# Nanobody substitutions against a Methylobacterium DUF6894 protein

A proline sits in the middle of a long loop of the DUF6894 domain-containing protein from Methylobacterium. That loop and a nearby helix form the site for this nanobody.

Target sequence: MCHTPCYLTDTDDGRIFVPGNPVSGFDCPRKARAAADRALGSMTTEVLPGGERHVLRAIVRDEADQVIYEAAVTFAGEWKIPIAA

Starting nanobody: QVQLQESGGGLVQAGESLRLSCAASGGTLDNYVMGWFRQAPGKEREFVASINWSTGRSYAMDFVKGRFTISRDNSKNTLYLQMNSLKPEDTAVYYCAALDRSQGYSYRFEFAYWGQGTQVTVSS

The two are predicted to dock like this:
């Protein structure tokens, strides 16, 4: 259980938004950032891009719902040959 | 091992409202993120809204924002979806689902428990 101060991480994989849960929260912003970065890294191995551009986000919030850290990974692919639609 | 049962679906005219319910049994929801999904005929299932059970923090996708509200009643162990200003495009089977967060965080956000679904049909 997370105690005050409690930092929560939301995740957004472009399809499903999952609000942070106090059970998985941290009482230290550096630990919360590290957890958010790890979650974002894991998402890149499991989430298929939704096209040639796709954004994954991890967002750390404090108890007042203020964003204190946000990280994102953007996939941007480009065909270098003609491809039929 | 949470078990979920949706209710409240039906046939309505465009512009009308419905409230869906999802009764949970077999355990507490304190460590769960609960969600609503929908699947229209011939389409893939899509995420609609989610709520953190213990805090009540919620999110709704832009295509329903301002029209649909997710909520819960802890005393009844029940999740709700209030659907206002319904459009024919909202016609689908609606499912409630549960994501267990008790094991810390994992990127893999698989909703492991699902209801049987309730049909919502919106006629023009």
């Amino acid at each position: 259980m997370c105690h005050t101060p409690c930092y929560l991480t939301d995740t957004d994989d472009g399809r499903i938004f999952v609000p942070g849960n106090p059970v998985s929260g941290f009482d230290c912003p550096r630990k919360a950032r590290a957890a958010a970065d790890r979650a974002l890294g894991s998402m890149t191995t499991e989430v298929l891009p939704g096209g040639e551009r796709h954004v994954l986000r991890a967002i750390v919030r404090d108890e007042a719902d203020q964003v204190i850290y946000e990280a994102a990974v953007t996939f941007a692919g480009e065909w270098k040959i003609p491809i039929a639609a | 091992q949470v078990q979920l049962q949706e209710s409240g679906g039906g046939l309505v005219q465009a512009g009308e409202s419905l409230r869906l319910s999802c009764a949970a049994s077999g355990g507490t929801l304190d460590n769960y993120v609960m969600g609503w999904f929908r699947q229209a005929p011939g389409k893939e299932r899509e995420f609609v809204a989610s709520i953190n059970w213990s805090t009540g923090r919620s999110y709704a996708m832009d295509f329903v924002k301002g029209r649909f509200t997710i909520s819960r009643d802890n005393s009844k162990n029940t999740l709700y979806l209030q659907m206002n200003s319904l459009k024919p495009e909202d016609t689908a089977v609606y499912y409630c689902a549960a994501l267990d967060r008790s094991q810390g965080y994992s990127y893999r956000f698989e909703f492991a428990y699902w209801g049987q679904g309730t049909q919502v049909t919106v006629s023009s």

All structures and binding changes here come from a model's predictions for each variant, with nothing measured. Numbering is sequential along each chain and follows no antibody scheme.

At the start, the binder's CDR1, CDR2 and framework residues F37 and F47 cover the target loop from R15 to V23, including that proline, P19. CDR3 touches the loop and reaches the target helix around A39 to E46. Each variant is compared with the template, the best design so far.

## Y32->H + F109->W

Predicted binding is essentially unchanged with Y32->H + F109->W, so the starting design remains the template. In CDR1, histidine grazes target N21 just as tyrosine does. In CDR3, the bulkier tryptophan keeps phenylalanine's contact with target V18 but loses T11.

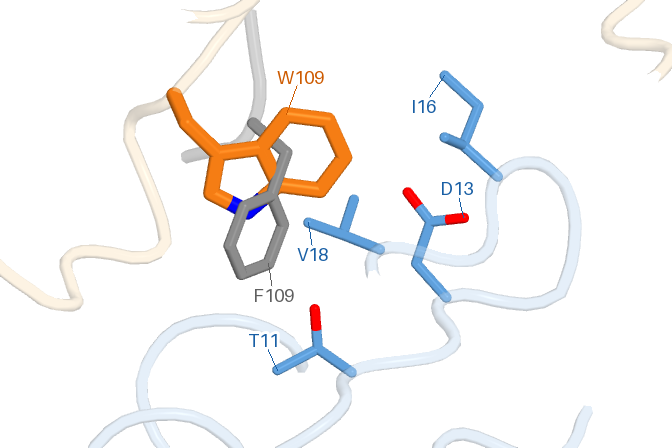
F109->W near target T11, D13, I16 and V18, with the old side chain gray, the new one orange and target residues blue. Each close-up shows one of several predicted models, with close polar atoms joined by dashes; the discussion ignores those that don't recur across predictions.

## Y105->I + F109->Q

The CDR3 pair Y105->I + F109->Q outperforms the template in silico and replaces it. Tyrosine 105 lies against target S24, F26 and A39, whereas isoleucine meets T9, A35 and A39, small residues that plausibly suit a compact aliphatic group. Q109 gives up the packing on target T11 and V18 and only skims D13 and I16. The binder's D30 backbone also gains a hydrogen bond to target N21. Neither substitution can be credited alone.

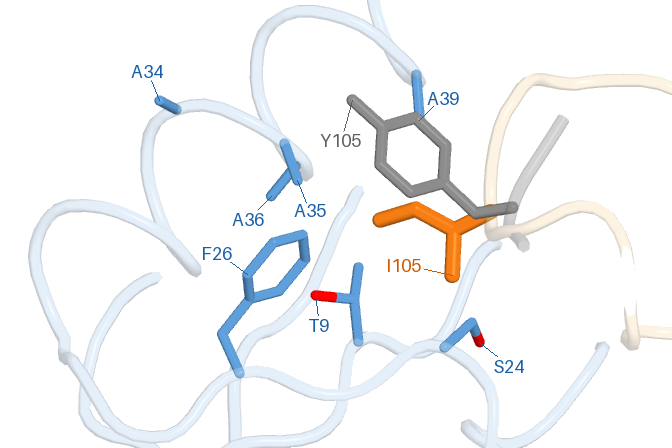
Y105->I among target T9, S24, F26, A35 and A39.

## I51->P

I51->P is a far poorer predicted binder and is dropped. This CDR2 isoleucine hardly reaches target P19, yet with proline the model cannot place the nanobody reliably. Proline lacks a backbone NH and restricts the chain, so it may distort the segment carrying the binder's S50 and N52.

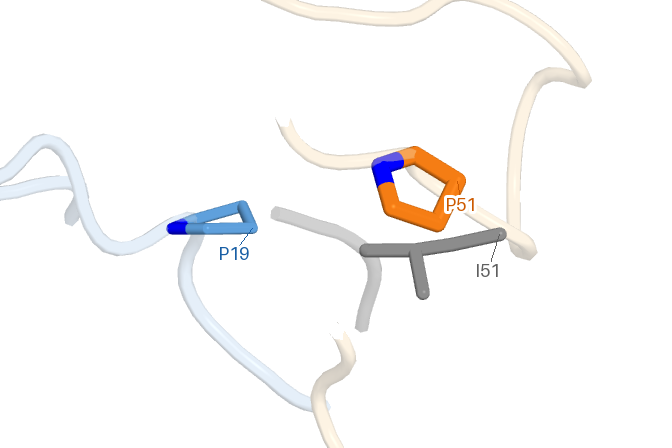
I51->P beside target P19.

## Y32->L + N52->L

Y32->L + N52->L underperforms in silico and is not kept. In CDR2, N52 hydrogen-bonds to target N21 and the G20 backbone and rests on P19 and N21; leucine, with no polar group, retains only the N21 packing. L32 loses tyrosine's faint touch on N21. The binder's D30, N31 and T55 also let go of the loop, although F111 gains target I16. Lost hydrogen bonding is a plausible cause, but either substitution could contribute.

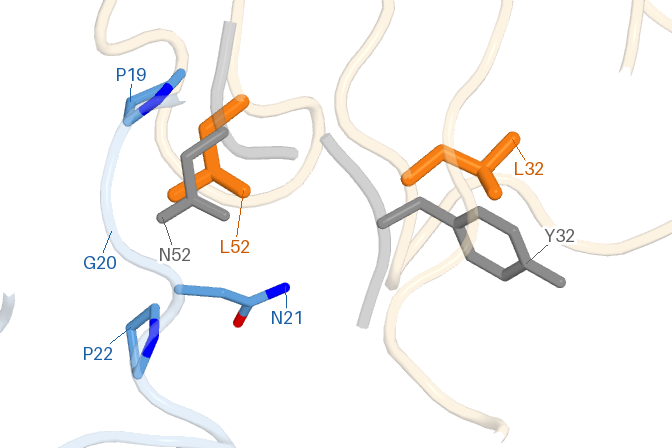
N52->L and Y32->L by target P19, G20, N21 and P22.

## I105->G + R108->I

The predicted effect of I105->G + R108->I in CDR3 is negative, and the template stands. Glycine has no side chain to fill isoleucine's place against target T9, A35 and A39, while residue 108 only brushes target E46 before and after. Binder Q109 gains contacts with the loop as D30 and N52 lose some. The missing packing at 105 is the likelier cause, though it is not isolated.

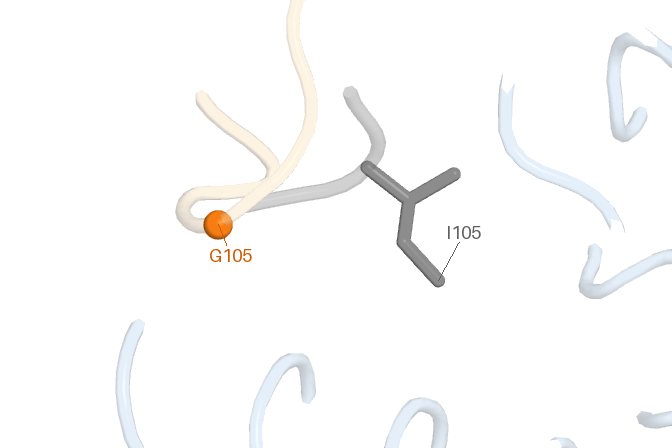
I105->G, with the old binder laid onto the new pose and no target residue close enough to draw.

## R57->K

R57->K in CDR2 is predicted to bind better and becomes the template. Arginine forms salt bridges with target D10 and D65 while lying near the like-charged R61. Lysine keeps the D65 bridge, is still near R61, and takes up packing on target P19, which binder N52 loses. Its slimmer tip may fit this mixed-charge patch more comfortably.

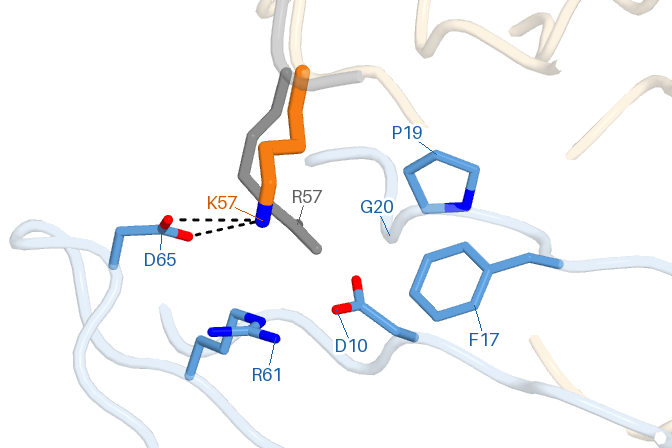
R57->K among target D10, P19, R61 and D65.

## G104->T

Predicted binding is sharply reduced by G104->T, which is discarded. The CDR3 glycine lies at the fringe of target S24, and threonine makes no stable contact. Its neighbor I105 comes away from target T9 and A35, suggesting that glycine permits the backbone shape that positions it.

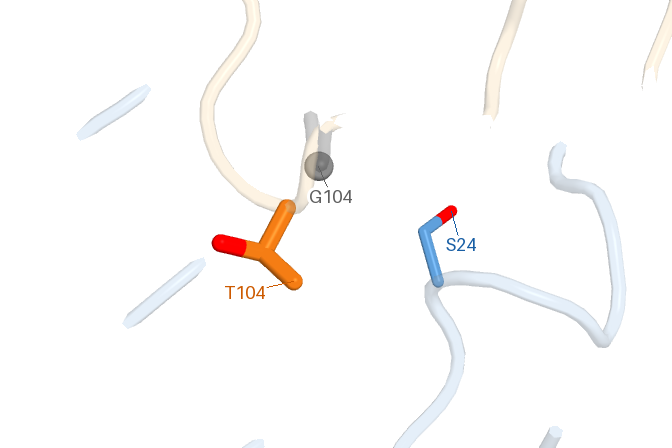
G104->T next to target S24.

## L99->I

L99->I underperforms heavily in silico and is set aside. Leucine in CDR3 packs against target V18, and isoleucine loses that contact. Binder N52 regains target P19 and K57 bridges to D10, without making up the difference. Branching next to the backbone probably keeps the side chain from reaching V18.

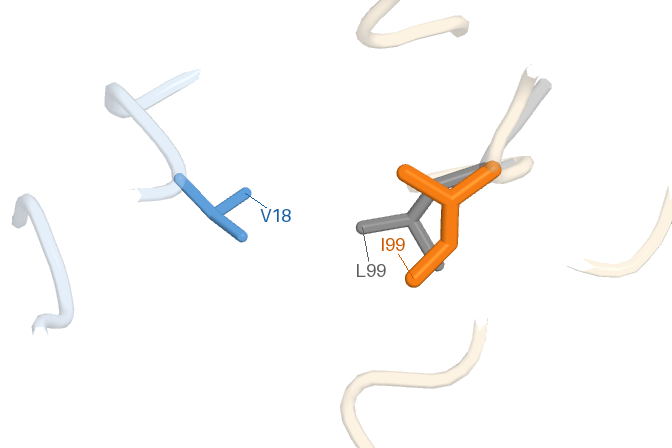
L99->I facing target V18.

## Y32->W + S50->T

Y32->W + S50->T is predicted to bind much worse, leaving the template as it is. T50 in CDR2 preserves serine's hydrogen bond to the target F17 backbone, and W32 stays marginal to N21. However, binder D30 and N52 lose their bonds to target N21, while the N31 backbone gains one. Extra bulk at either position may shift the fit along the loop.

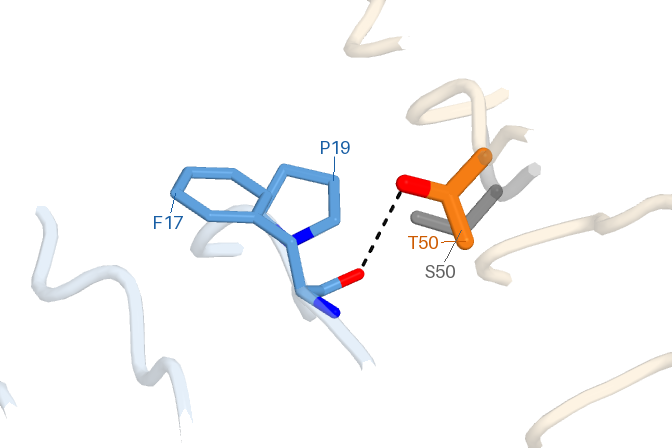
S50->T beside target F17 and P19.

## N52->S

N52->S is a better predicted binder and is carried forward. Serine keeps the hydrogen bond to the target G20 backbone and trades asparagine's N21 contacts for packing on P19. The binder's Y32 backbone now bonds to N21. A smaller polar group seems to let this turn of the target settle against both CDR1 and CDR2.

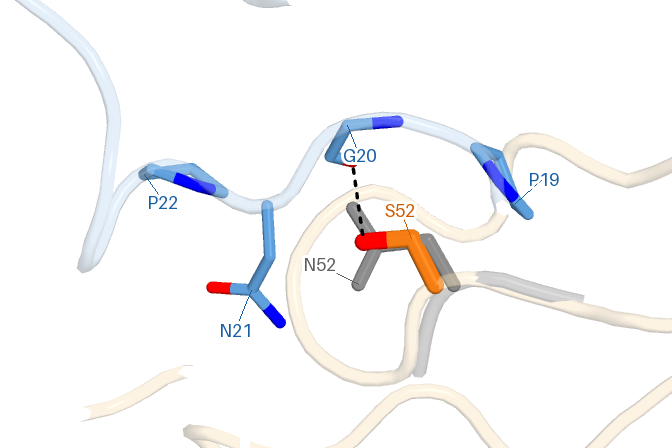
N52->S against target P19, G20, N21 and P22.

## S50->N

The predicted effect of S50->N is strongly negative, so serine stays. Asparagine still bonds to the target F17 backbone and adds contact with P19, but framework F47 loses target R15 and F17, and binder Q109 loses V18. The longer side chain may prop the surfaces apart.

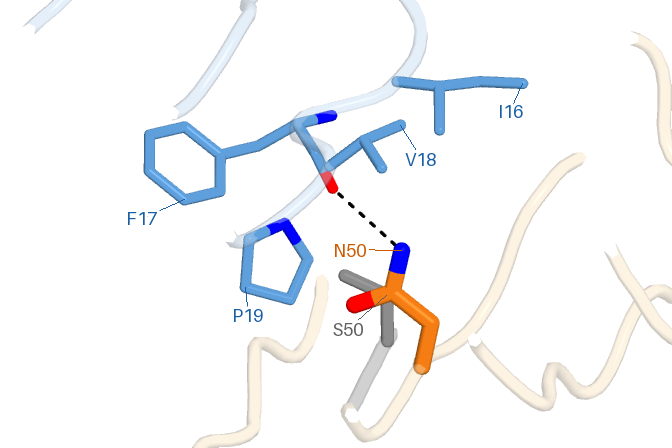
S50->N along target I16, F17, V18 and P19.

## S106->E

S106->E leaves predicted binding about where it is and is not adopted. This CDR3 serine skims target A39 and S42. Glutamate packs and forms a salt bridge with target R38, and its backbone bonds to S42. An exposed ion pair may gain little over contact with water.

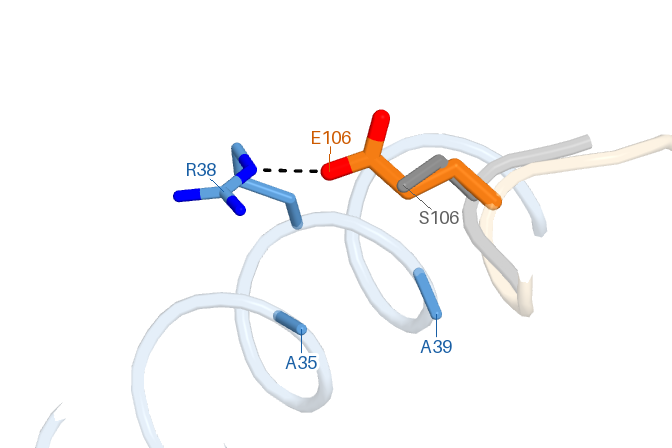
S106->E near target A35, R38 and A39.

## L99->M

With L99->M, predicted binding is effectively unchanged, and the template keeps leucine. Methionine maintains the packing on target V18, although binder Q109 loses its own contact there. Like leucine and unlike isoleucine, it is unbranched next to the backbone, which may be why it reaches.

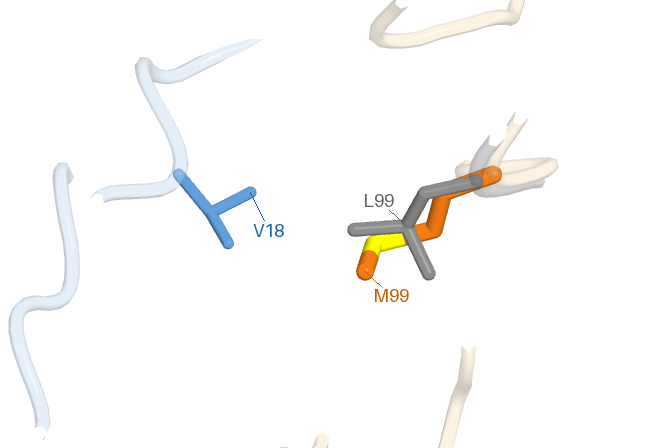
L99->M facing target V18.

## S52->D

S52->D is a much poorer predicted binder and is rejected. Aspartate touches target P19 and N21 and bonds to N21, but serine's bond to the G20 backbone disappears, as does the bond from binder Y32 to N21. A carboxylate cannot donate to a backbone carbonyl and is costly to bury, which could explain the drop.

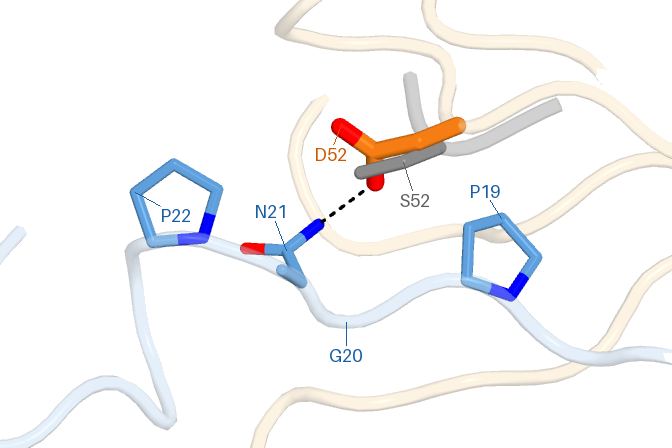
S52->D by target P19, G20, N21 and P22.

## S52->K

S52->K greatly underperforms in silico, and the template is retained. Where serine fits against target P19 and G20, lysine yields no trustworthy complex, so its contacts are unknown. A long, charged side chain probably has no room here.

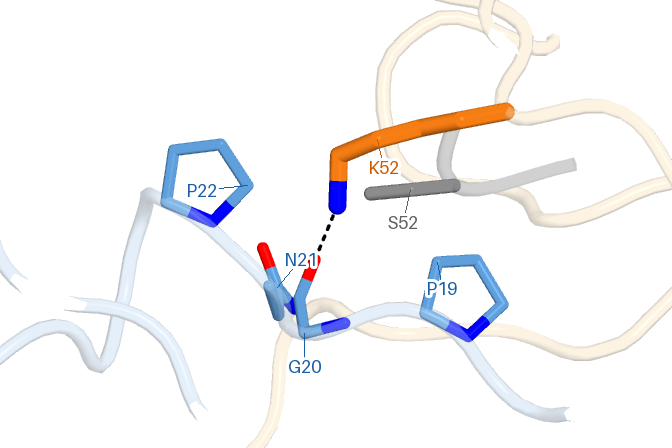
S52->K by target P19, G20, N21 and P22.

## R108->Y

Predicted binding is improved by R108->Y, giving a new template. In CDR3, arginine engages only target E46, by packing and through its own backbone. Tyrosine lies against target D13, S42, M43, E46 and V47, with a hydrogen bond to D13 and another from its backbone to S42. Binder S106 gains target R38, while Q109 releases T11 and V18. The ring appears to supply nonpolar surface for the helix while its hydroxyl reaches the loop.

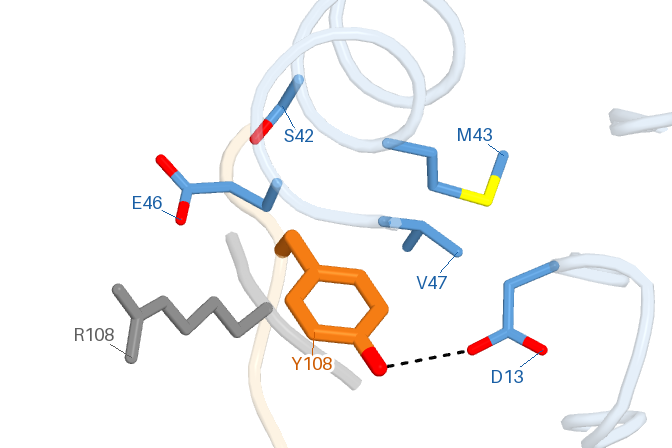
R108->Y among target D13, S42, M43, E46 and V47.

## S102->R

S102->R is predicted to bind worse and is not retained. Both serine and arginine at this CDR3 position only graze target V23, so the contacts do not explain the decline.

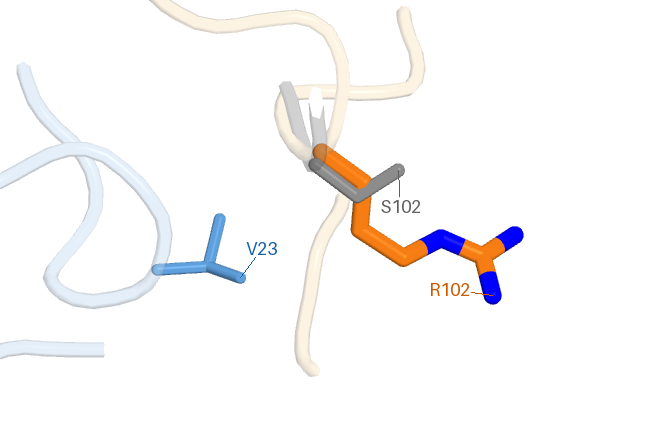
S102->R near target V23.

## Y32->S

Y32->S greatly reduces predicted binding, so tyrosine stays. The backbone bond from this position to target N21 survives, but binder D30 loses N21, S106 loses R38, and Y108 loses its bond to D13. Binder Y107 gains target S42 and M43. Such scattered changes suggest that the ring supports the binder's own loops, which would fit the tolerance of histidine in the earlier pair.

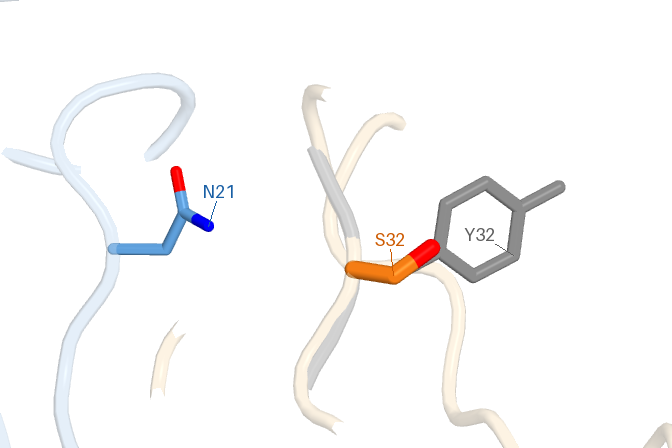
Y32->S beside target N21.

## The resulting design

The best design carries N52->S + R57->K + Y105->I + R108->Y + F109->Q. It is predicted to bind far better than the start, with a confidently modelled interface.

Final nanobody: QVQLQESGGGLVQAGESLRLSCAASGGTLDNYVMGWFRQAPGKEREFVASISWSTGKSYAMDFVKGRFTISRDNSKNTLYLQMNSLKPEDTAVYYCAALDRSQGISYYQEFAYWGQGTQVTVSS

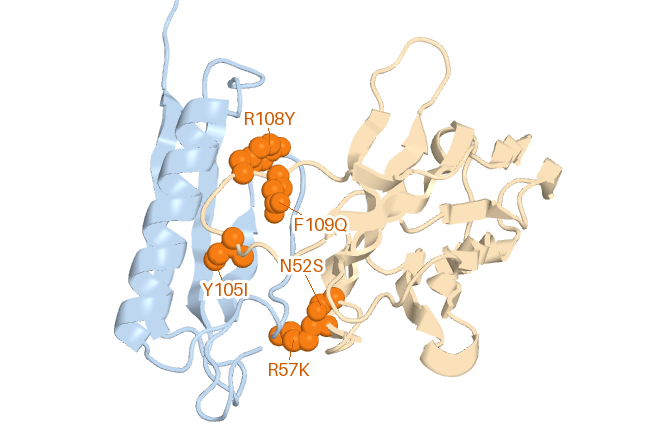
The final complex, with the target pale blue, the binder pale orange and side chains that differ from the start as orange spheres.

## What this target wants from a binder

Along the target loop, the predictions favor small hydrogen-bonding side chains: binder S50 for the F17 backbone and S52 for the G20 backbone. Backbone groups of binder D30 and Y32 hold target N21. Nonpolar packing surrounds these bonds, with binder V33, F37, F47, Y59 and F111 covering target R15 to P19. Leucine or methionine at 99 suits target V18, and lysine at 57 pairs with D65.

On the helix side, the predictions favor tyrosine at binder 108, spanning target D13 and S42 to V47. Isoleucine at 105 fits target T9 and A35, though its gain comes together with Q109. A salt bridge to target R38 brings no predicted benefit.

They disfavor added bulk at binder 50, charge at 52, isoleucine at 99 and arginine at 102. They also favor keeping Y32, I51 and G104, which offer the target little side-chain contact but probably shape the loops that meet it.